# Fitting a minibinder to a LuxR-type domain

Let us begin with the surface our binder covers: a largely nonpolar patch of helix, bordered by loops, on an HTH luxR-type domain-containing protein from Pseudomonas.

Here is the target: MGSLSLAHVHEFPNHQLTTREIEILKWSAEGKTAADIAIILSMKERTVHFHVANAVQKMGASNKISAVVQAALSGMF

And here is our starting minibinder, 92 residues long: SPDDYFDVVVRVARRYNTPDARRMARDIIAAKREIARLERLVRSAGGGERRAARAALIRAENENIVRVINFIKKNRHDPRWRRIIAEEMAKL

This is the structural model for those sequences.
Amino acid sequence: MGSLSLAHVHEFPNHQLTTREIEILKWSAEGKTAADIAIILSMKERTVHFHVANAVQKMGASNKISAVVQAALSGMF
Amino acid sequence: SPDDYFDVVVRVARRYNTPDARRMARDIIAAKREIARLERLVRSAGGGERRAARAALIRAENENIVRVINFIKKNRHDPRWRRIIAEEMAKL
Repeated sequence: MGSLSLAHVHEFPNHQLTTREIEILKWSAEGKTAADIAIILSMKERTVHFHVANAVQKMGASNKISAVVQAALSGMF
Repeated sequence: SPDDYFDVVVRVARRYNTPDARRMARDIIAAKREIARLERLVRSAGGGERRAARAALIRAENENIVRVINFIKKNRHDPRWRRIIAEEMAKL
């Protein structure tokens, strides 16, 4: 029972971030603001904030900056 | 209390111990000290001084994150770097 669960875990990141969430964290890591990212990804700034908030929550991070560093250390980008 | 991920990077850099990594560890520590100073100034100052301190704080935080991320990306190809990262992350 537990070993089957572990076999599935190594195929998925522990945080289960979406492609969009990872993409936004990557741009944040390059010093882009939410406004910049909104332009780059052709979305509203409020939508960028929504994705950041979801990523932060999924990662158990205290804020965006912590999430970005954690993602980089984990090899997400 | 939970570890600051910048502290993880400092520990990794010290173990990695290249000249660039030693410099990075010093730079991160210096940046954390400056950020803490600016945070105190934001709390204690008023008016224009507070606004200036807030702007400086945002800049200092952004500079530190970009510096750290570039350091991580620069070294991640190296198996020894990856091993040290894995060990330090496992301590959390």

The structures are all modelled, so read every effect on binding as a prediction rather than a measurement.

At the outset, binder helices 1 and 3 cover target A29, I65, V68, V69, Q70, A72 and L73, and helix 4 also reaches that leucine. Each variant is made from the best design so far and compared with it.

## 1. I72L

We first put leucine in place of binder I72, which rests against target A72 and L73 from helix 3. The result is a predicted loss, so isoleucine stays. Leucine reaches the same partners, but binder R76 loses its hydrogen bond to the target A72 backbone. Perhaps the different branching disturbs the local fit.

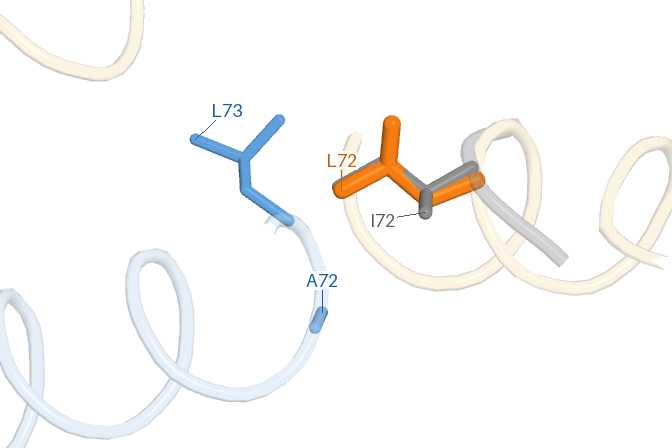
I72L beside target A72 and L73, with the old side chain in gray, the new one in orange and target residues in blue. Only one of the repeated predictions is pictured each time, with dashes for its possible hydrogen bonds; the description keeps to bonds found in a majority of the models.

## 2. I65H

On the same helix, binder I65 lies against target I65 and V68, and we swap it for histidine. This variant is expected to be a weaker binder, and we drop it. The pose shifts, and histidine keeps only target I65. Binder I69 picks up target V69, but binder E61 leaves target I65 and the R76 bond to target A72 disappears. A polar ring probably suits this greasy spot poorly.

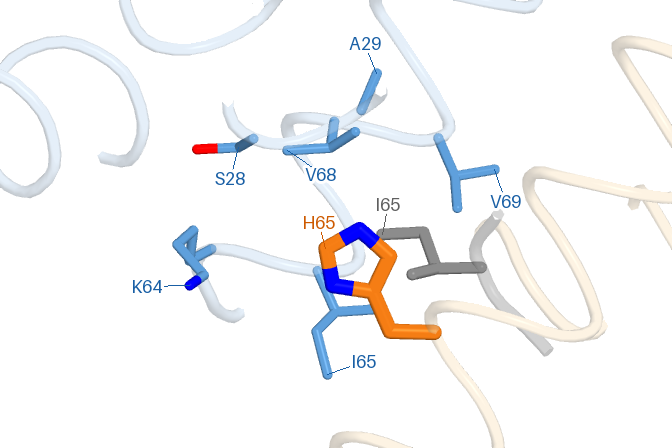
I65H among target S28, A29, K64, I65, V68 and V69.

## 3. E61F

Binder E61, also in helix 3, leans on target I65. With phenylalanine there, the design comes out behind in the prediction, so we keep glutamate. The ring meets the same isoleucine, and the contacts leave the loss unexplained.

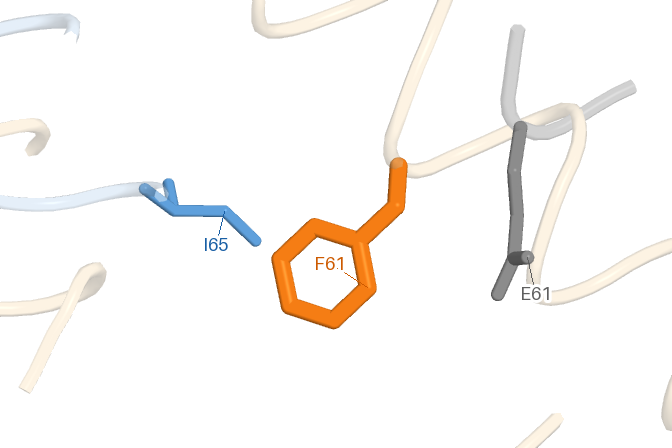
E61F next to target I65.

## 4. D3V

Now to the binder's N-terminal loop, where D3 has no lasting contact with the target. Swapping it for valine is expected to enhance affinity, and we carry V3 forward. Its backbone now hydrogen bonds to the backbones of target G60 and S62, and to the S62 and S66 side chains. Because these bonds use the binder's main chain, the swap plausibly helps by letting the loop settle differently.

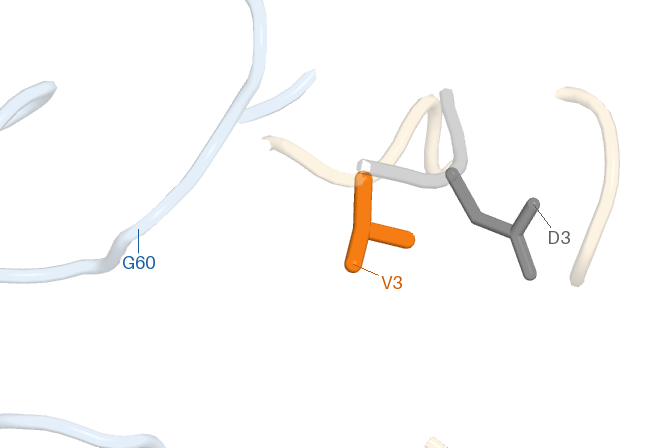
D3V near target G60, with the old binder laid onto the new pose.

## 5. P2A

Next door, binder P2 touches target S62, and we try alanine. The prediction is essentially unchanged, so proline remains. Alanine makes the same contact, suggesting that the rigid ring is dispensable.

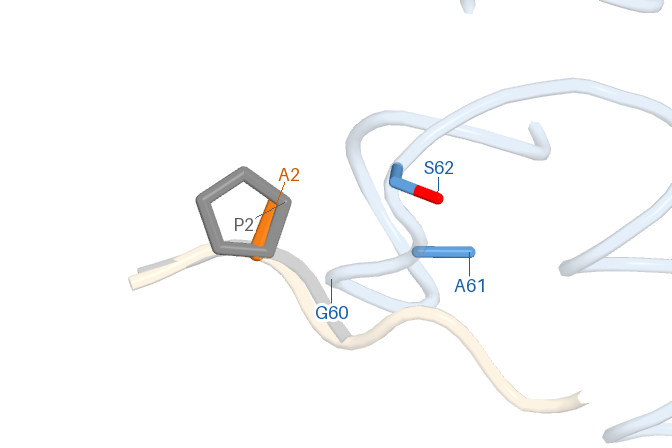
P2A alongside target G60, A61 and S62.

## 6. V3H

We return to binder V3, with its backbone bonds to target G60, S62 and S66, and substitute histidine. The two designs are about level by the score, and valine stays. Every one of those bonds survives, which fits an interaction that depends mainly on where the backbone lies.

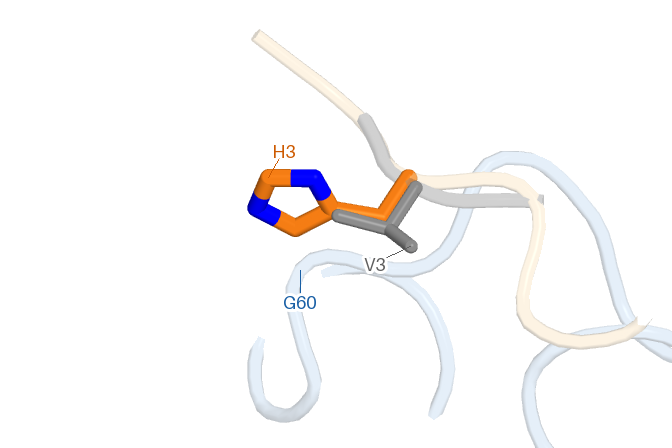
V3H near target G60.

## 7. I69V and I85L

Here two binder swaps come together. In helix 3, I69 contacts target A29 and V68 and becomes valine; in helix 4, I85 only grazes target L73 and becomes leucine. We get a predicted gain and keep both.

Binder V69 holds target A29 and trades target V68 for A72. Binder L85 settles against target L73, and binder M89 reaches target F12. The nonpolar surfaces seem to mesh better, though we cannot credit either swap alone.

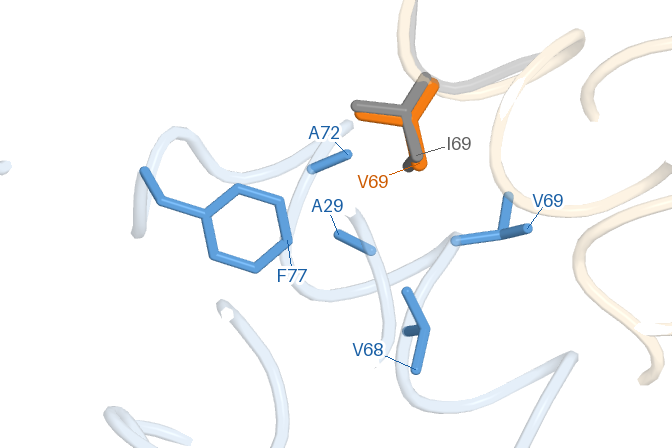
I69V among target A29, V68, V69, A72 and F77.

## 8. V68L and L85P

Binder V68, facing target V69 from helix 3, becomes leucine, while binder L85, against target L73, becomes proline. Predicted affinity hardly moves, and neither swap is kept.

Leucine still meets target V69, but proline has no stable partner. Binder F6 loses target I65, S66 and V69, while binder I58 gains target T33. Proline usually strains a helix, so opposing effects may cancel, but the contacts do not explain the tie.

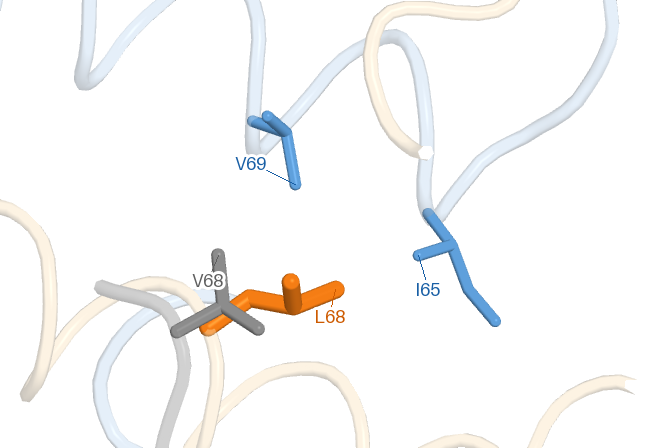
V68L beside target I65 and V69.

## 9. D4T

Back in the binder's loop, D4 only brushes target S62 and S66, and we change it to threonine. This variant is inferior by the score, so aspartate stays. Threonine is just as peripheral, but binder V3 loses its hydrogen bonds to target S62 and binder F6 leaves target S66, although binder P2 gains target A61. Aspartate may help position its neighbours.

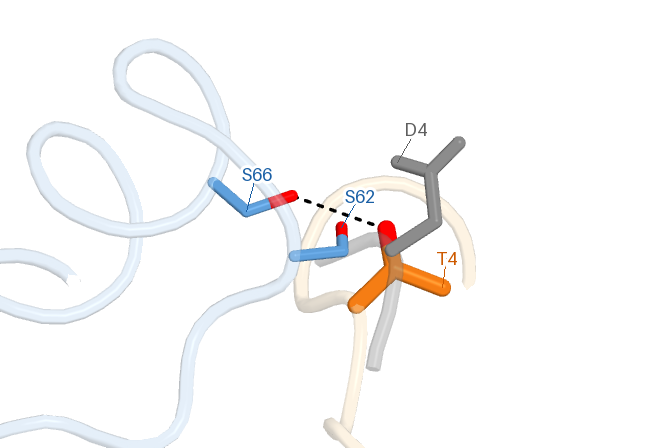
D4T near target S62 and S66.

## 10. I58V

Binder I58, in helix 3, skims target T33. Shortening it to valine makes no real difference to the prediction, and we retain isoleucine. The contact remains faint, so there is probably little to lose here.

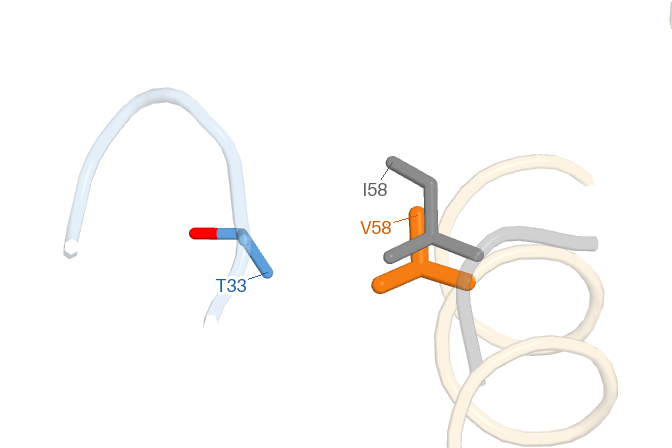
I58V next to target T33.

## 11. V66I

Further along that helix, binder V66 sits against target E30, and we enlarge it to isoleucine. The prediction is a draw, leaving valine in place. Isoleucine keeps that contact, while binder M89 gains target E11 and binder Y5 loses target L73. The extra carbon apparently adds little.

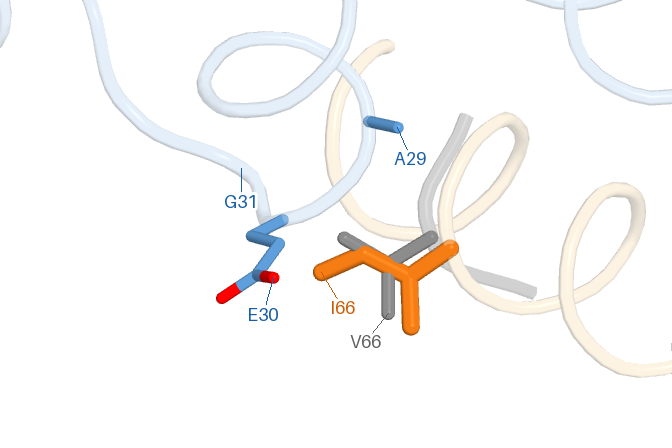
V66I alongside target A29, E30 and G31.

## 12. F6L

In helix 1, binder F6 covers target I65, S66 and V69. With leucine instead, the variant comes out ahead in the prediction and becomes the best design so far.

Leucine keeps target I65 and V69, and binder I58 gains target T33. Meanwhile binder N62 loses its hydrogen bond and packing with target G31, and binder V66 leaves target E30. The contacts alone do not account for the gain, but a smaller, aliphatic side chain may sit more comfortably here.

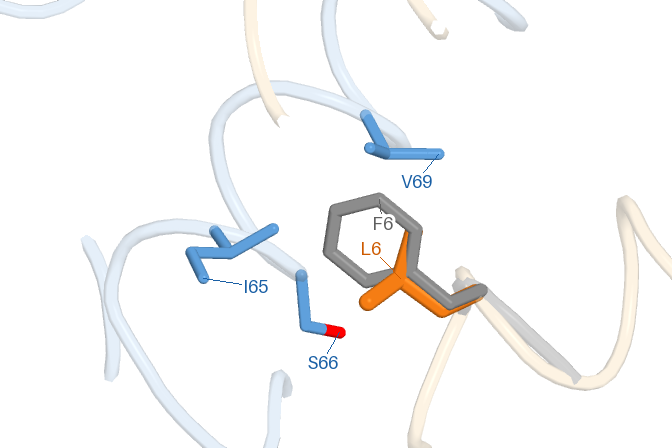
F6L against target I65, S66 and V69.

## 13. D4T and I72E

We now pair threonine at binder D4, on the fringe of target S62 and S66, with glutamate at binder I72, which contacts target A72 and L73. The predicted loss is large, and we discard both. The binder can no longer be placed reliably, so we have no new contacts to read. Burying a charge against nonpolar residues is a likely cause, but D4T was already unfavorable and I72E is not tested alone.

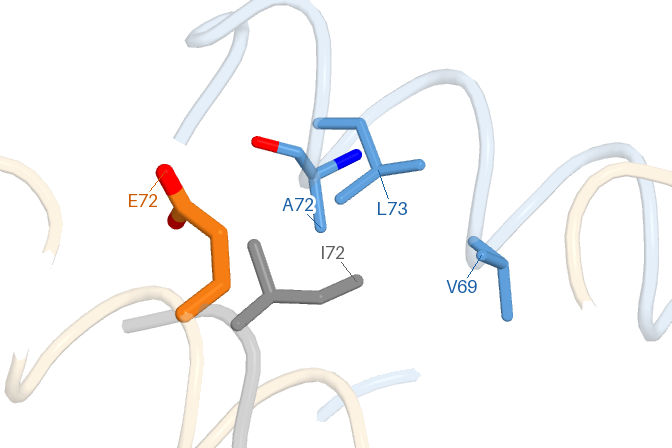
I72E with target V69, A72 and L73.

## 14. V3S and D4L

Binder V3, hydrogen bonded to target G60, S62 and S66, becomes serine, and D4, lightly touching those serines, becomes leucine. Together they are expected to reduce affinity, and neither goes forward.

Position 3 loses its bonds and merely grazes target S62, while L4 finds no steady partner. Binder Y5 loses its backbone bond to target S66, and binder L6 leaves target I65 and V69. New contacts from binder P2, N64 and I65 apparently fail to compensate. The loop seems to slip, and either swap could be responsible.

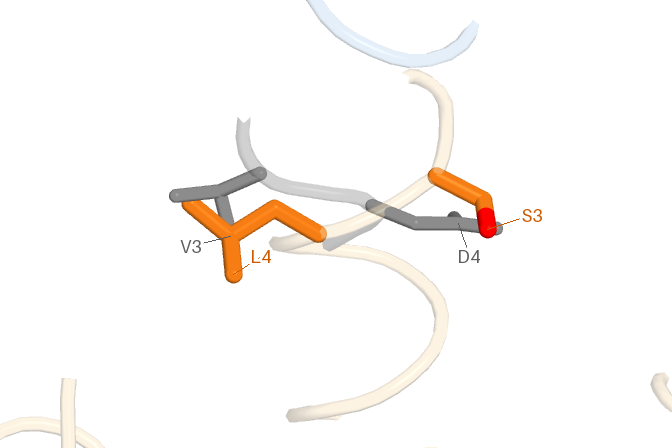
V3S and D4L, with the old binder laid onto the new pose and no target residue close enough to be drawn.

## 15. N62T

Binder N62, in helix 3, has only glancing contact with target G31, K32, T33 and K64. A threonine there is expected to bind about equally well, so asparagine remains. Threonine rests on target G31, but that edge contact seems to count for little.

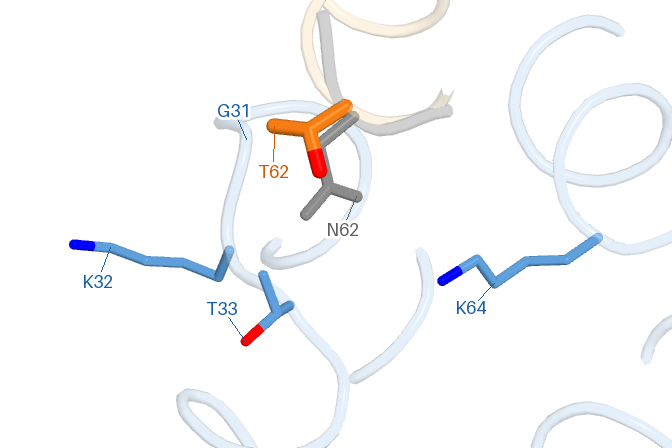
N62T near target G31, K32, T33 and K64.

## 16. N64L

Binder N64, on the same helix, has no regular target partner, and we try leucine. We see neither a predicted gain nor a loss, and keep asparagine. Leucine just reaches target I65, while binder L6 loses target V69; the added nonpolar surface probably goes mostly unused.

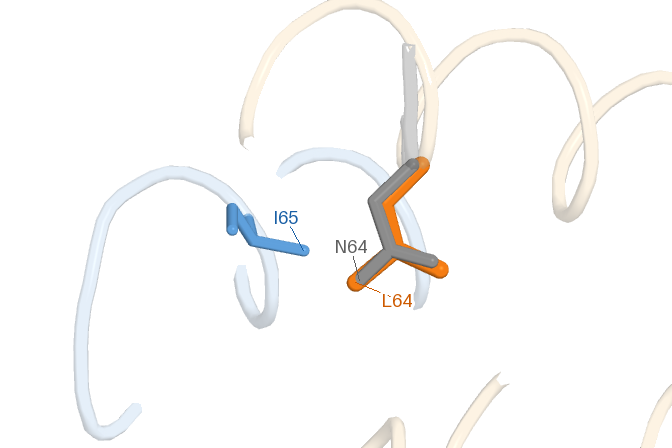
N64L beside target I65.

## What this target wants

The best design overall is variant 12, carrying D3V, F6L, I69V and I85L. It is expected to be a far stronger binder than the start, and its interface is modelled with confidence.

Here is its sequence: SPVDYLDVVVRVARRYNTPDARRMARDIIAAKREIARLERLVRSAGGGERRAARAALIRAENENIVRVVNFIKKNRHDPRWRRILAEEMAKL

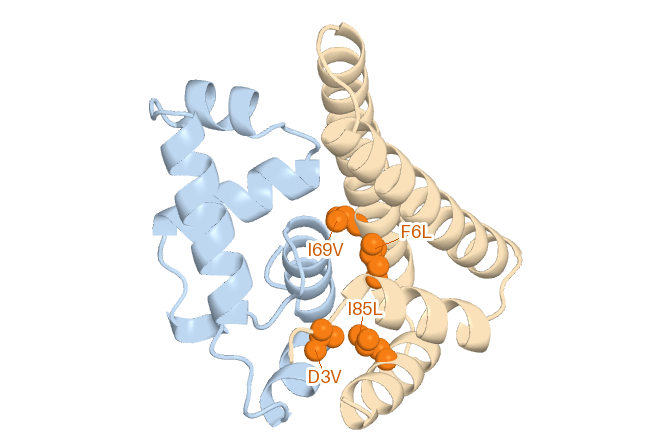
The whole final complex, with the target in pale blue, the binder in pale orange and side chains that differ from the start as orange spheres.

At the centre, the predictions favor aliphatic side chains of well-matched shape: leucine at binder position 6 against target I65 and V69, isoleucine at 65 against target A29 and I65, and isoleucine at 72 against target A72 and L73. Binder V69 and L85 are favored as a pair. Binder Y5, V9, E61, V68, K73 and M89 extend the packing, and R76 hydrogen bonds to the backbone of target A72 and F77.

At the edge, they favor a loop whose backbone can bond to target G60, S62 and S66, with valine or histidine at binder position 3 and aspartate at 4. Binder positions 2, 58, 62, 64 and 66 tolerate the swaps we tried.

They argue against histidine at binder position 65, phenylalanine at 61 and replacing D4. At 72, a charge is probably best avoided, and even the modest step from isoleucine to leucine carries a predicted cost.